Biochemist: The target is soluble cytochrome b562 from Gammaproteobacteria, and the binder is a 73-residue minibinder.

The target sequence is: MRKIMHTVIIGTALLLSTSVMAGSDGVEHAMKMMNKSYRAALKEEDVTSFRKDMQDLKSTAESILNGPVEGYDRETYVAGMSLLIDEVTAVESTAEKEGLDAGKIAAQKLGSMMRKYHNKLGVD

The starting design is: MDAIERNFRFAERMARSGRVNLFFLFYLAQAIEALENEVRKLPPDSPRARRLRRRLRRMRRRLREKERAFEAQ

Structure prediction before any mutation:
Amino acid sequence: MRKIMHTVIIGTALLLSTSVMAGSDGVEHAMKMMNKSYRAALKEEDVTSFRKDMQDLKSTAESILNGPVEGYDRETYVAGMSLLIDEVTAVESTAEKEGLDAGKIAAQKLGSMMRKYHNKLGVD
Amino acid sequence: MDAIERNFRFAERMARSGRVNLFFLFYLAQAIEALENEVRKLPPDSPRARRLRRRLRRMRRRLREKERAFEAQ
Repeated sequence: MRKIMHTVIIGTALLLSTSVMAGSDGVEHAMKMMNKSYRAALKEEDVTSFRKDMQDLKSTAESILNGPVEGYDRETYVAGMSLLIDEVTAVESTAEKEGLDAGKIAAQKLGSMMRKYHNKLGVD
Repeated sequence: MDAIERNFRFAERMARSGRVNLFFLFYLAQAIEALENEVRKLPPDSPRARRLRRRLRRMRRRLREKERAFEAQ
């Protein structure tokens, strides 16, 4: 949708509420916020706070799942982001069922998922 | 090659950034995989495919550098 509202300075606040964060800038910002939540989770000393941080991470990932993408095909992007969201969900569930320490171990396995992708790229 | 070149330039920009957080690495790895799939559709001996494969090798090298920096944190 293309609306030209900048020239009249009318509804400036409304314009800032639109989805103008399309493309990689929105994804890059979301990636920073996800990392903030991830690092906070690893430092938590109680399971409730840990789960809240993992929920925030998940919500941020979901906010960009259906957004526009650049740099690769949508199917690969959606599959990868959906996998990440599923893994984060499993981490939260582990913390709920087995406690903080188990949750933190599960969260560290997100890093192993990254290594799995890197080995895949290197074999070919 | 507007679409393929745009996608390469985007991925190369991410590869050149100083960011080494887990989610940037994940995103960069996915972008490289998608570009590899696109290059595999090209005639393998074409000059274009050869140039794009060289760019992919440079991006993979930068990804490995970021992975090492991440693991050192």

Where is the site?

Structural biologist: It spans several target helices and the loop from P68 to D73. All structures and binding outcomes here are computed estimates, not measurements.

Biochemist: Can I order L22E/F23L without worrying about losing binding?

Structural biologist: No, predicted binding drops. These mutations add a charge to helix 2 and remove a ring. Neither this candidate nor the start is placed reliably on the target, so contacts cannot say why. The start stays.

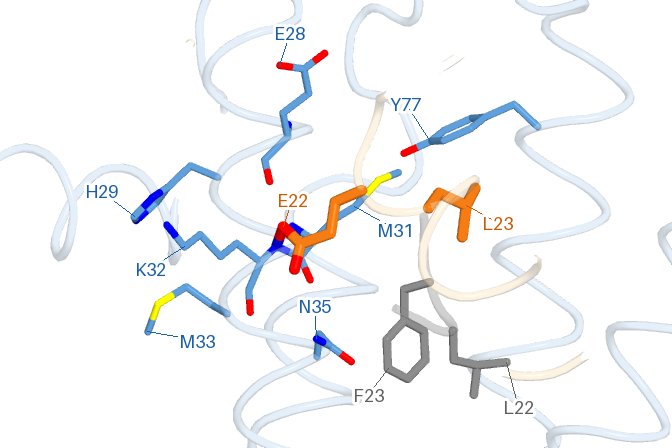
L22E/F23L near target M31, K32 and N35, with old side chains gray, new ones orange and target residues blue. The close-ups each come from a single predicted structure, whose polar contacts are dashed; a bond that most other predictions lack is treated as absent in the text.

Biochemist: Does the binder attach better after R19K?

Structural biologist: Yes, it is predicted to attach far better, and this becomes the current lead. The binder now takes a definite position, yet K19, in a loop, makes no lasting target contact, so its contacts don't explain the gain.

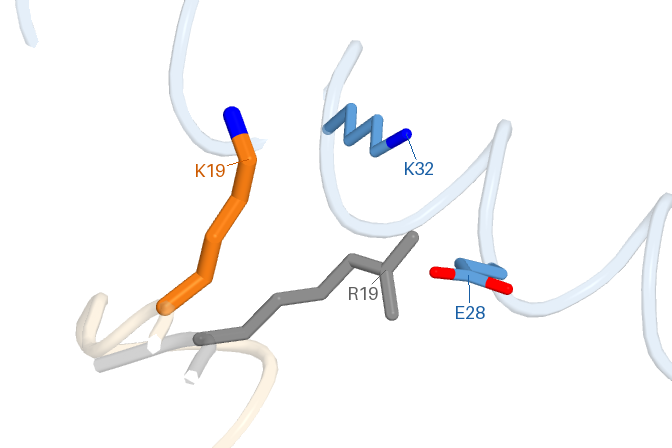
R19K with target E28 and K32.

Biochemist: Does L22M/F24R improve binding?

Structural biologist: Yes, in the prediction, and both mutations join the current lead. On helix 2, M22 keeps leucine's contacts with target Y38, L110 and M114. F24 lies against target E28, M31 and K32, whereas R24 keeps M31 and forms a salt bridge with E28. That charge pairing plausibly helps, though neither mutation is tested alone.

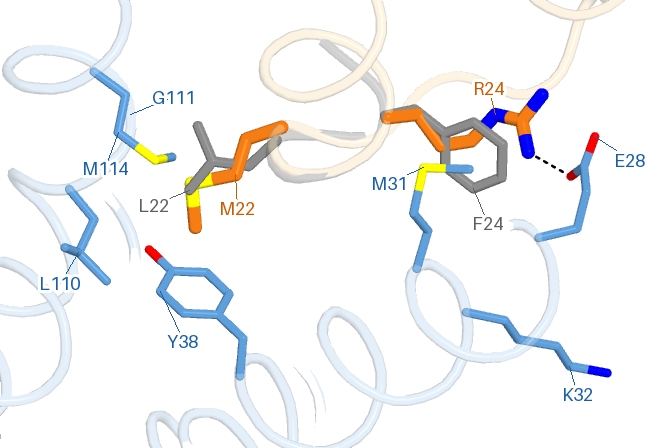
L22M/F24R with target E28, M31, Y38, L110 and M114.

Biochemist: In which direction does N7W/F10S push binding?

Structural biologist: Sharply downward, as modelled. On helix 1, tryptophan still touches target Y72 but loses N7's hydrogen bond to the target's E70 backbone. F10 covers target S24, V27 and E28, while the small serine reaches only S24. Either loss could matter.

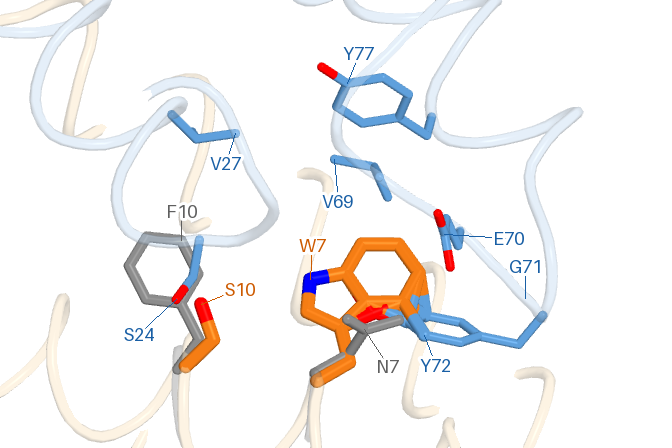
N7W/F10S with target S24, V27, E70 and Y72.

Biochemist: Does L35Y hurt or help?

Structural biologist: It hurts predicted binding badly. L35 on helix 2 rests against target Y72. Tyrosine loses that contact, and binder R24 loses its salt bridge, suggesting that the larger ring doesn't fit here.

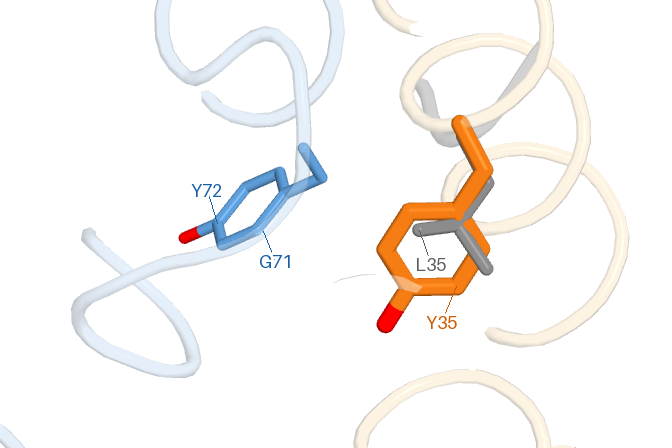
L35Y with target G71 and Y72.

Biochemist: Can I order F23M without risking binding?

Structural biologist: No, binding is expected to fall steeply. The F23 ring on helix 2 nestles among target M34, N35, Y38, L57 and L84. With methionine, the binder has no dependable placement. This largely hydrophobic pocket seems to need a broad, rigid ring.

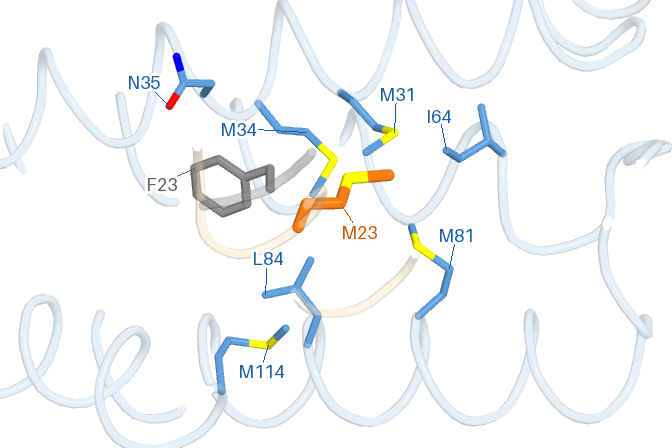
F23M with target M34, N35 and L84.

Biochemist: Is attachment better after A34N/E38L?

Structural biologist: No, it is predicted to be much weaker. On helix 2, A34 fits against target Y72, T76 and Y77, and asparagine loses the latter two. Leucine stays against the target loop but lacks E38's hydrogen bond to the backbone of target D73. Crowding, the lost bond or both may be responsible.

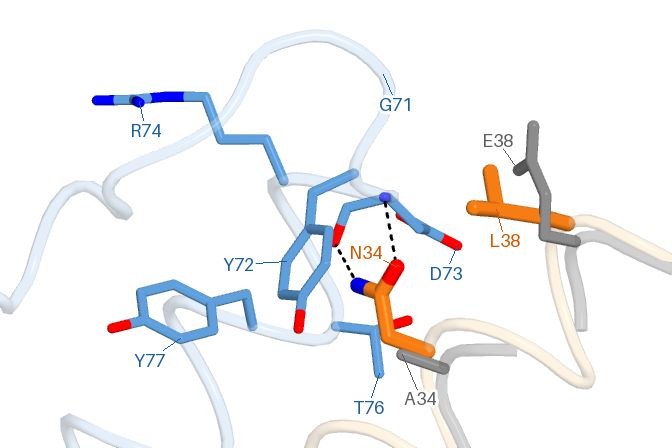
A34N/E38L with target Y72, D73, T76 and Y77.

Biochemist: Does E38R improve binding?

Structural biologist: No, it makes computed binding far worse. Binder E38 sits near the negative target D73, so reversing its charge looks attractive. But arginine finds no stable partner, the hydrogen bond to that residue's backbone goes, and the binder shifts. Glutamate's fit apparently outweighs the repulsion.

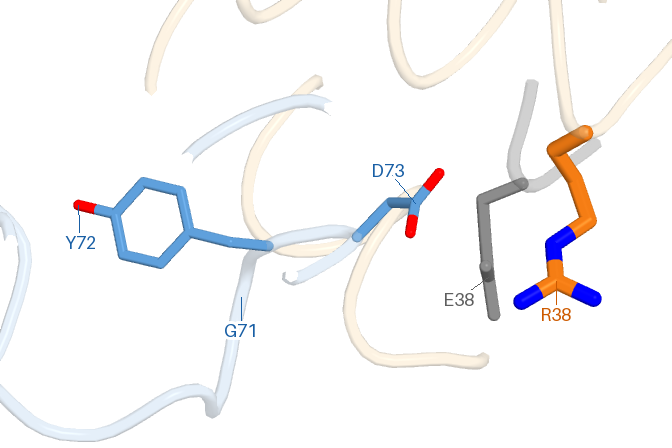
E38R with target G71, Y72 and D73.

Biochemist: Which way does F26Y/A31E move binding?

Structural biologist: A long way down, by prediction. On helix 2, Y26 keeps phenylalanine's packing against target G80, L84 and M114 and adds a hydrogen bond to the G80 backbone. E31, like alanine, touches target Y72. Binder Q30, however, loses its bond to target T76. Burying new polar groups may cost more than it returns, but the mutations cannot be judged separately.

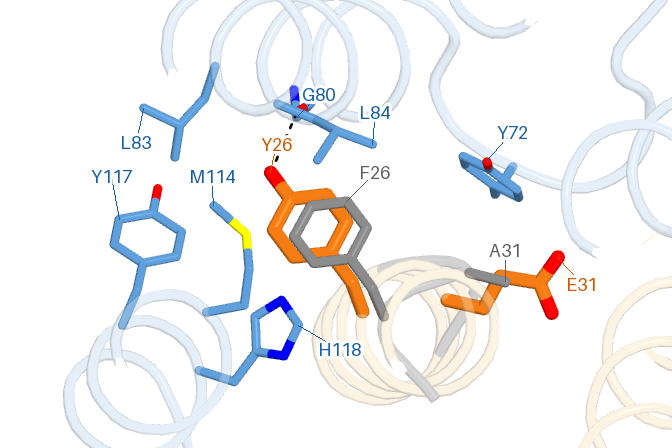
F26Y/A31E with target Y72, G80, L84 and M114.

Biochemist: Say whether N7G/F23T hurts or helps.

Structural biologist: It hurts greatly in the model, leaving no trustworthy bound arrangement. Glycine removes the side chain that bonds to the backbone of target E70, and threonine is probably too small for the pocket beside target Y38 and L57. That agrees with F23M, although both mutations may contribute.

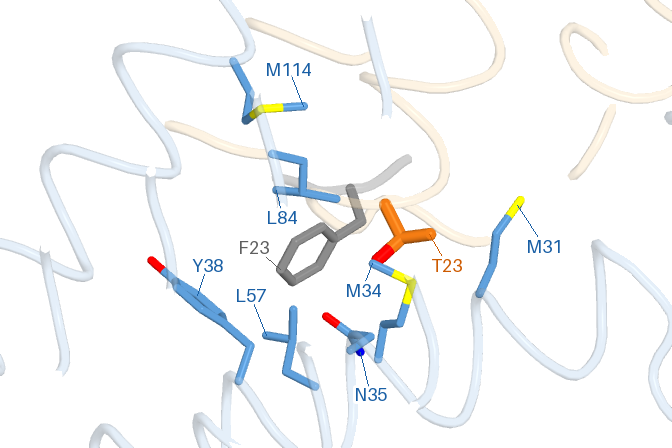
F23T with target M34, Y38, L57 and L84.

Biochemist: Can I order Q30E and count on keeping binding?

Structural biologist: No, a large loss is predicted. Q30 on helix 2 touches target G80 and hydrogen-bonds to target H118 and the T76 backbone. Glutamate bonds to target Y117 instead, and the binder shifts, losing helix 1 contacts. Likely a charge is unwelcome here, and glutamate also cannot donate a hydrogen bond.

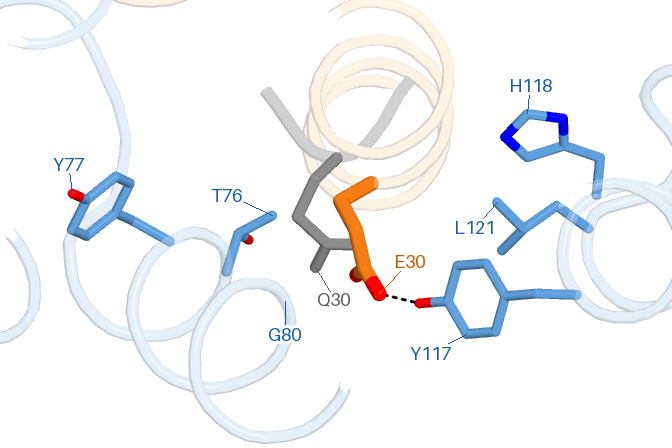
Q30E with target T76, G80, Y117 and H118.

Biochemist: Does the binder hold on better with M22W/K41H?

Structural biologist: No, it is expected to hold less well. On helix 2, tryptophan trades methionine's contacts with target Y38 and M114 for L84, G111 and M113. Histidine only grazes target D73, where K41 makes a salt bridge. The added bulk or the lost charge pair could explain it.

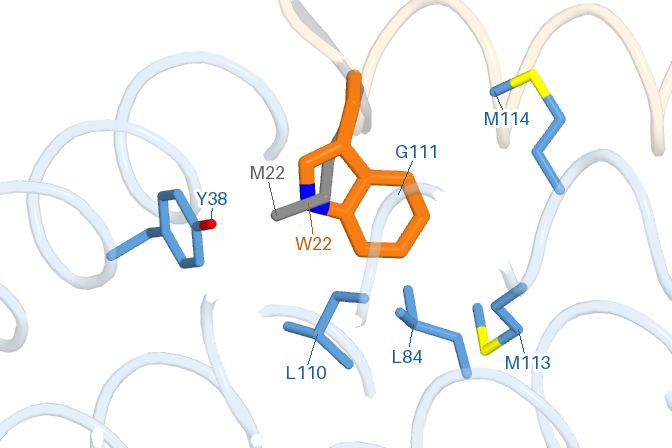
M22W with target Y38, L84, L110 and M114.

Biochemist: Does F10D/F26W improve binding?

Structural biologist: No, predicted binding is much worse, and the binder's position becomes uncertain. Aspartate brings a negative charge where F10 meets target E28, and tryptophan may overfill F26's space by target G80 and L84. Both explanations are guesses from the old contacts.

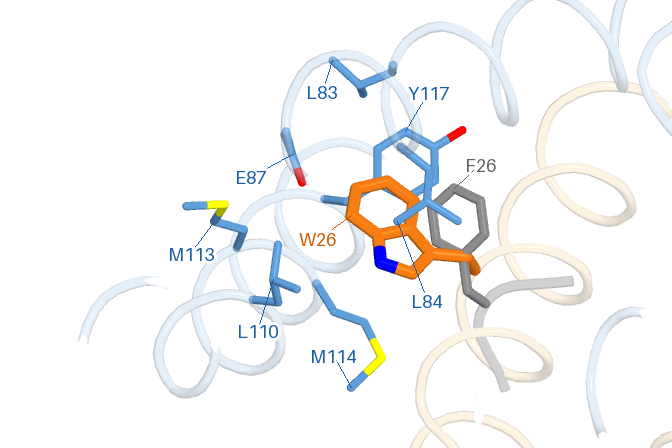
F26W with target L84, M114 and Y117.

Biochemist: In which direction does Q30M/E33N push binding?

Structural biologist: Upward, as computed, making this candidate the current lead. On helix 2, methionine gives up glutamine's hydrogen bonds and lies among target Y77, G80, M81 and Y117. E33 rests on target T76, which N33 merely brushes. Hydrophobic filling at position 30 is a plausible reason, but no candidate isolates it.

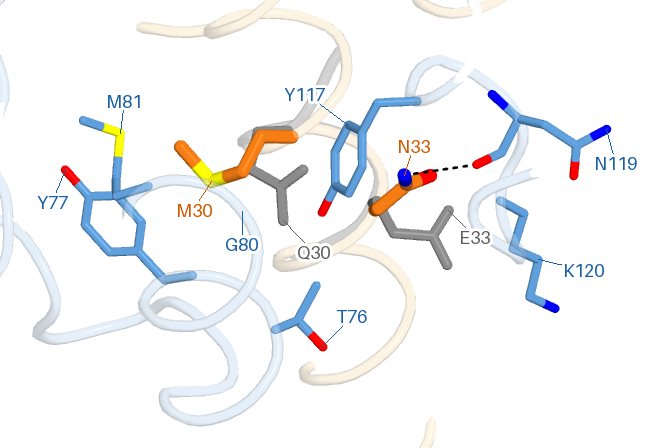
Q30M/E33N with target T76, Y77, G80, M81 and Y117.

Biochemist: Does R6F help or hurt?

Structural biologist: Neither, in the prediction, so the current lead stands. R6 on helix 1 scarcely reaches target E70, and phenylalanine makes no persistent contact, so there seems little to gain or lose.

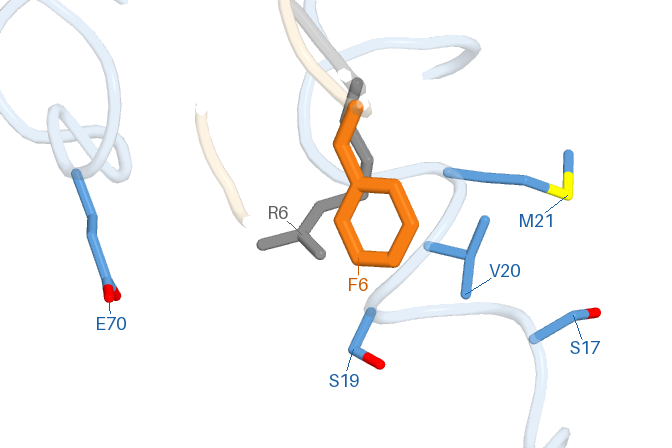
R6F with target V20, M21 and E70.

Biochemist: Can I order M1S/A29D without losing binding?

Structural biologist: Yes, predicted binding holds steady, though the mutations aren't kept. Binder residue 1 has no lasting contact either way. On helix 2, D29 leans on target H118 as alanine does, suggesting this spot tolerates a charge.

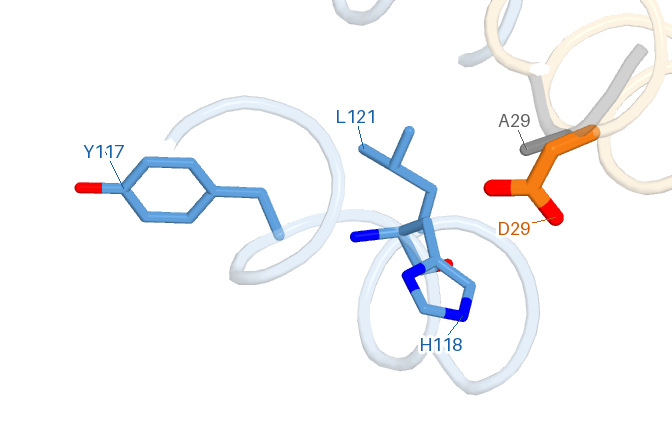
A29D with target Y117, H118 and L121.

Biochemist: Which candidate is best overall?

Structural biologist: The one carrying R19K/L22M/F24R/Q30M/E33N, predicted to bind far better than the start.

Its sequence is: MDAIERNFRFAERMARSGKVNMFRLFYLAMAINALENEVRKLPPDSPRARRLRRRLRRMRRRLREKERAFEAQ

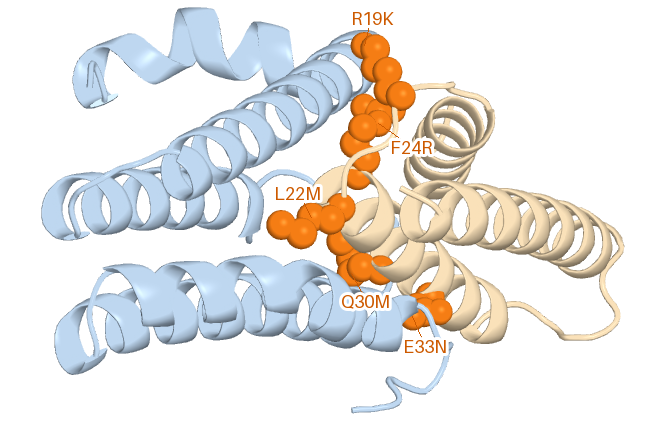
The final complex, with the target pale blue, the binder pale orange and side chains that differ from the start as orange spheres.

Biochemist: What does this target want from a binder?

Structural biologist: The predictions favor a hydrophobic face on helix 2: phenylalanine at 23 in the pocket by target Y38 and L57, flanked by binder M22, F26 and M30. Small A31 and A34 and aliphatic L35 fit around target Y72, while F10 on helix 1 covers target V27.

Around that core, they favor polar partners: binder R24 and K41 pair with target E28 and D73, binder Y27 hydrogen-bonds to target Y77, and binder N7 and E38 bond to the target loop's backbone. Lysine is strongly preferred to arginine at 19, for unclear reasons.

They most clearly disfavor methionine at 23, glutamate at 30, tyrosine at 35 and arginine at 38. Paired mutations also caution against enlarging 22, 26, 31 or 34, or shrinking 10.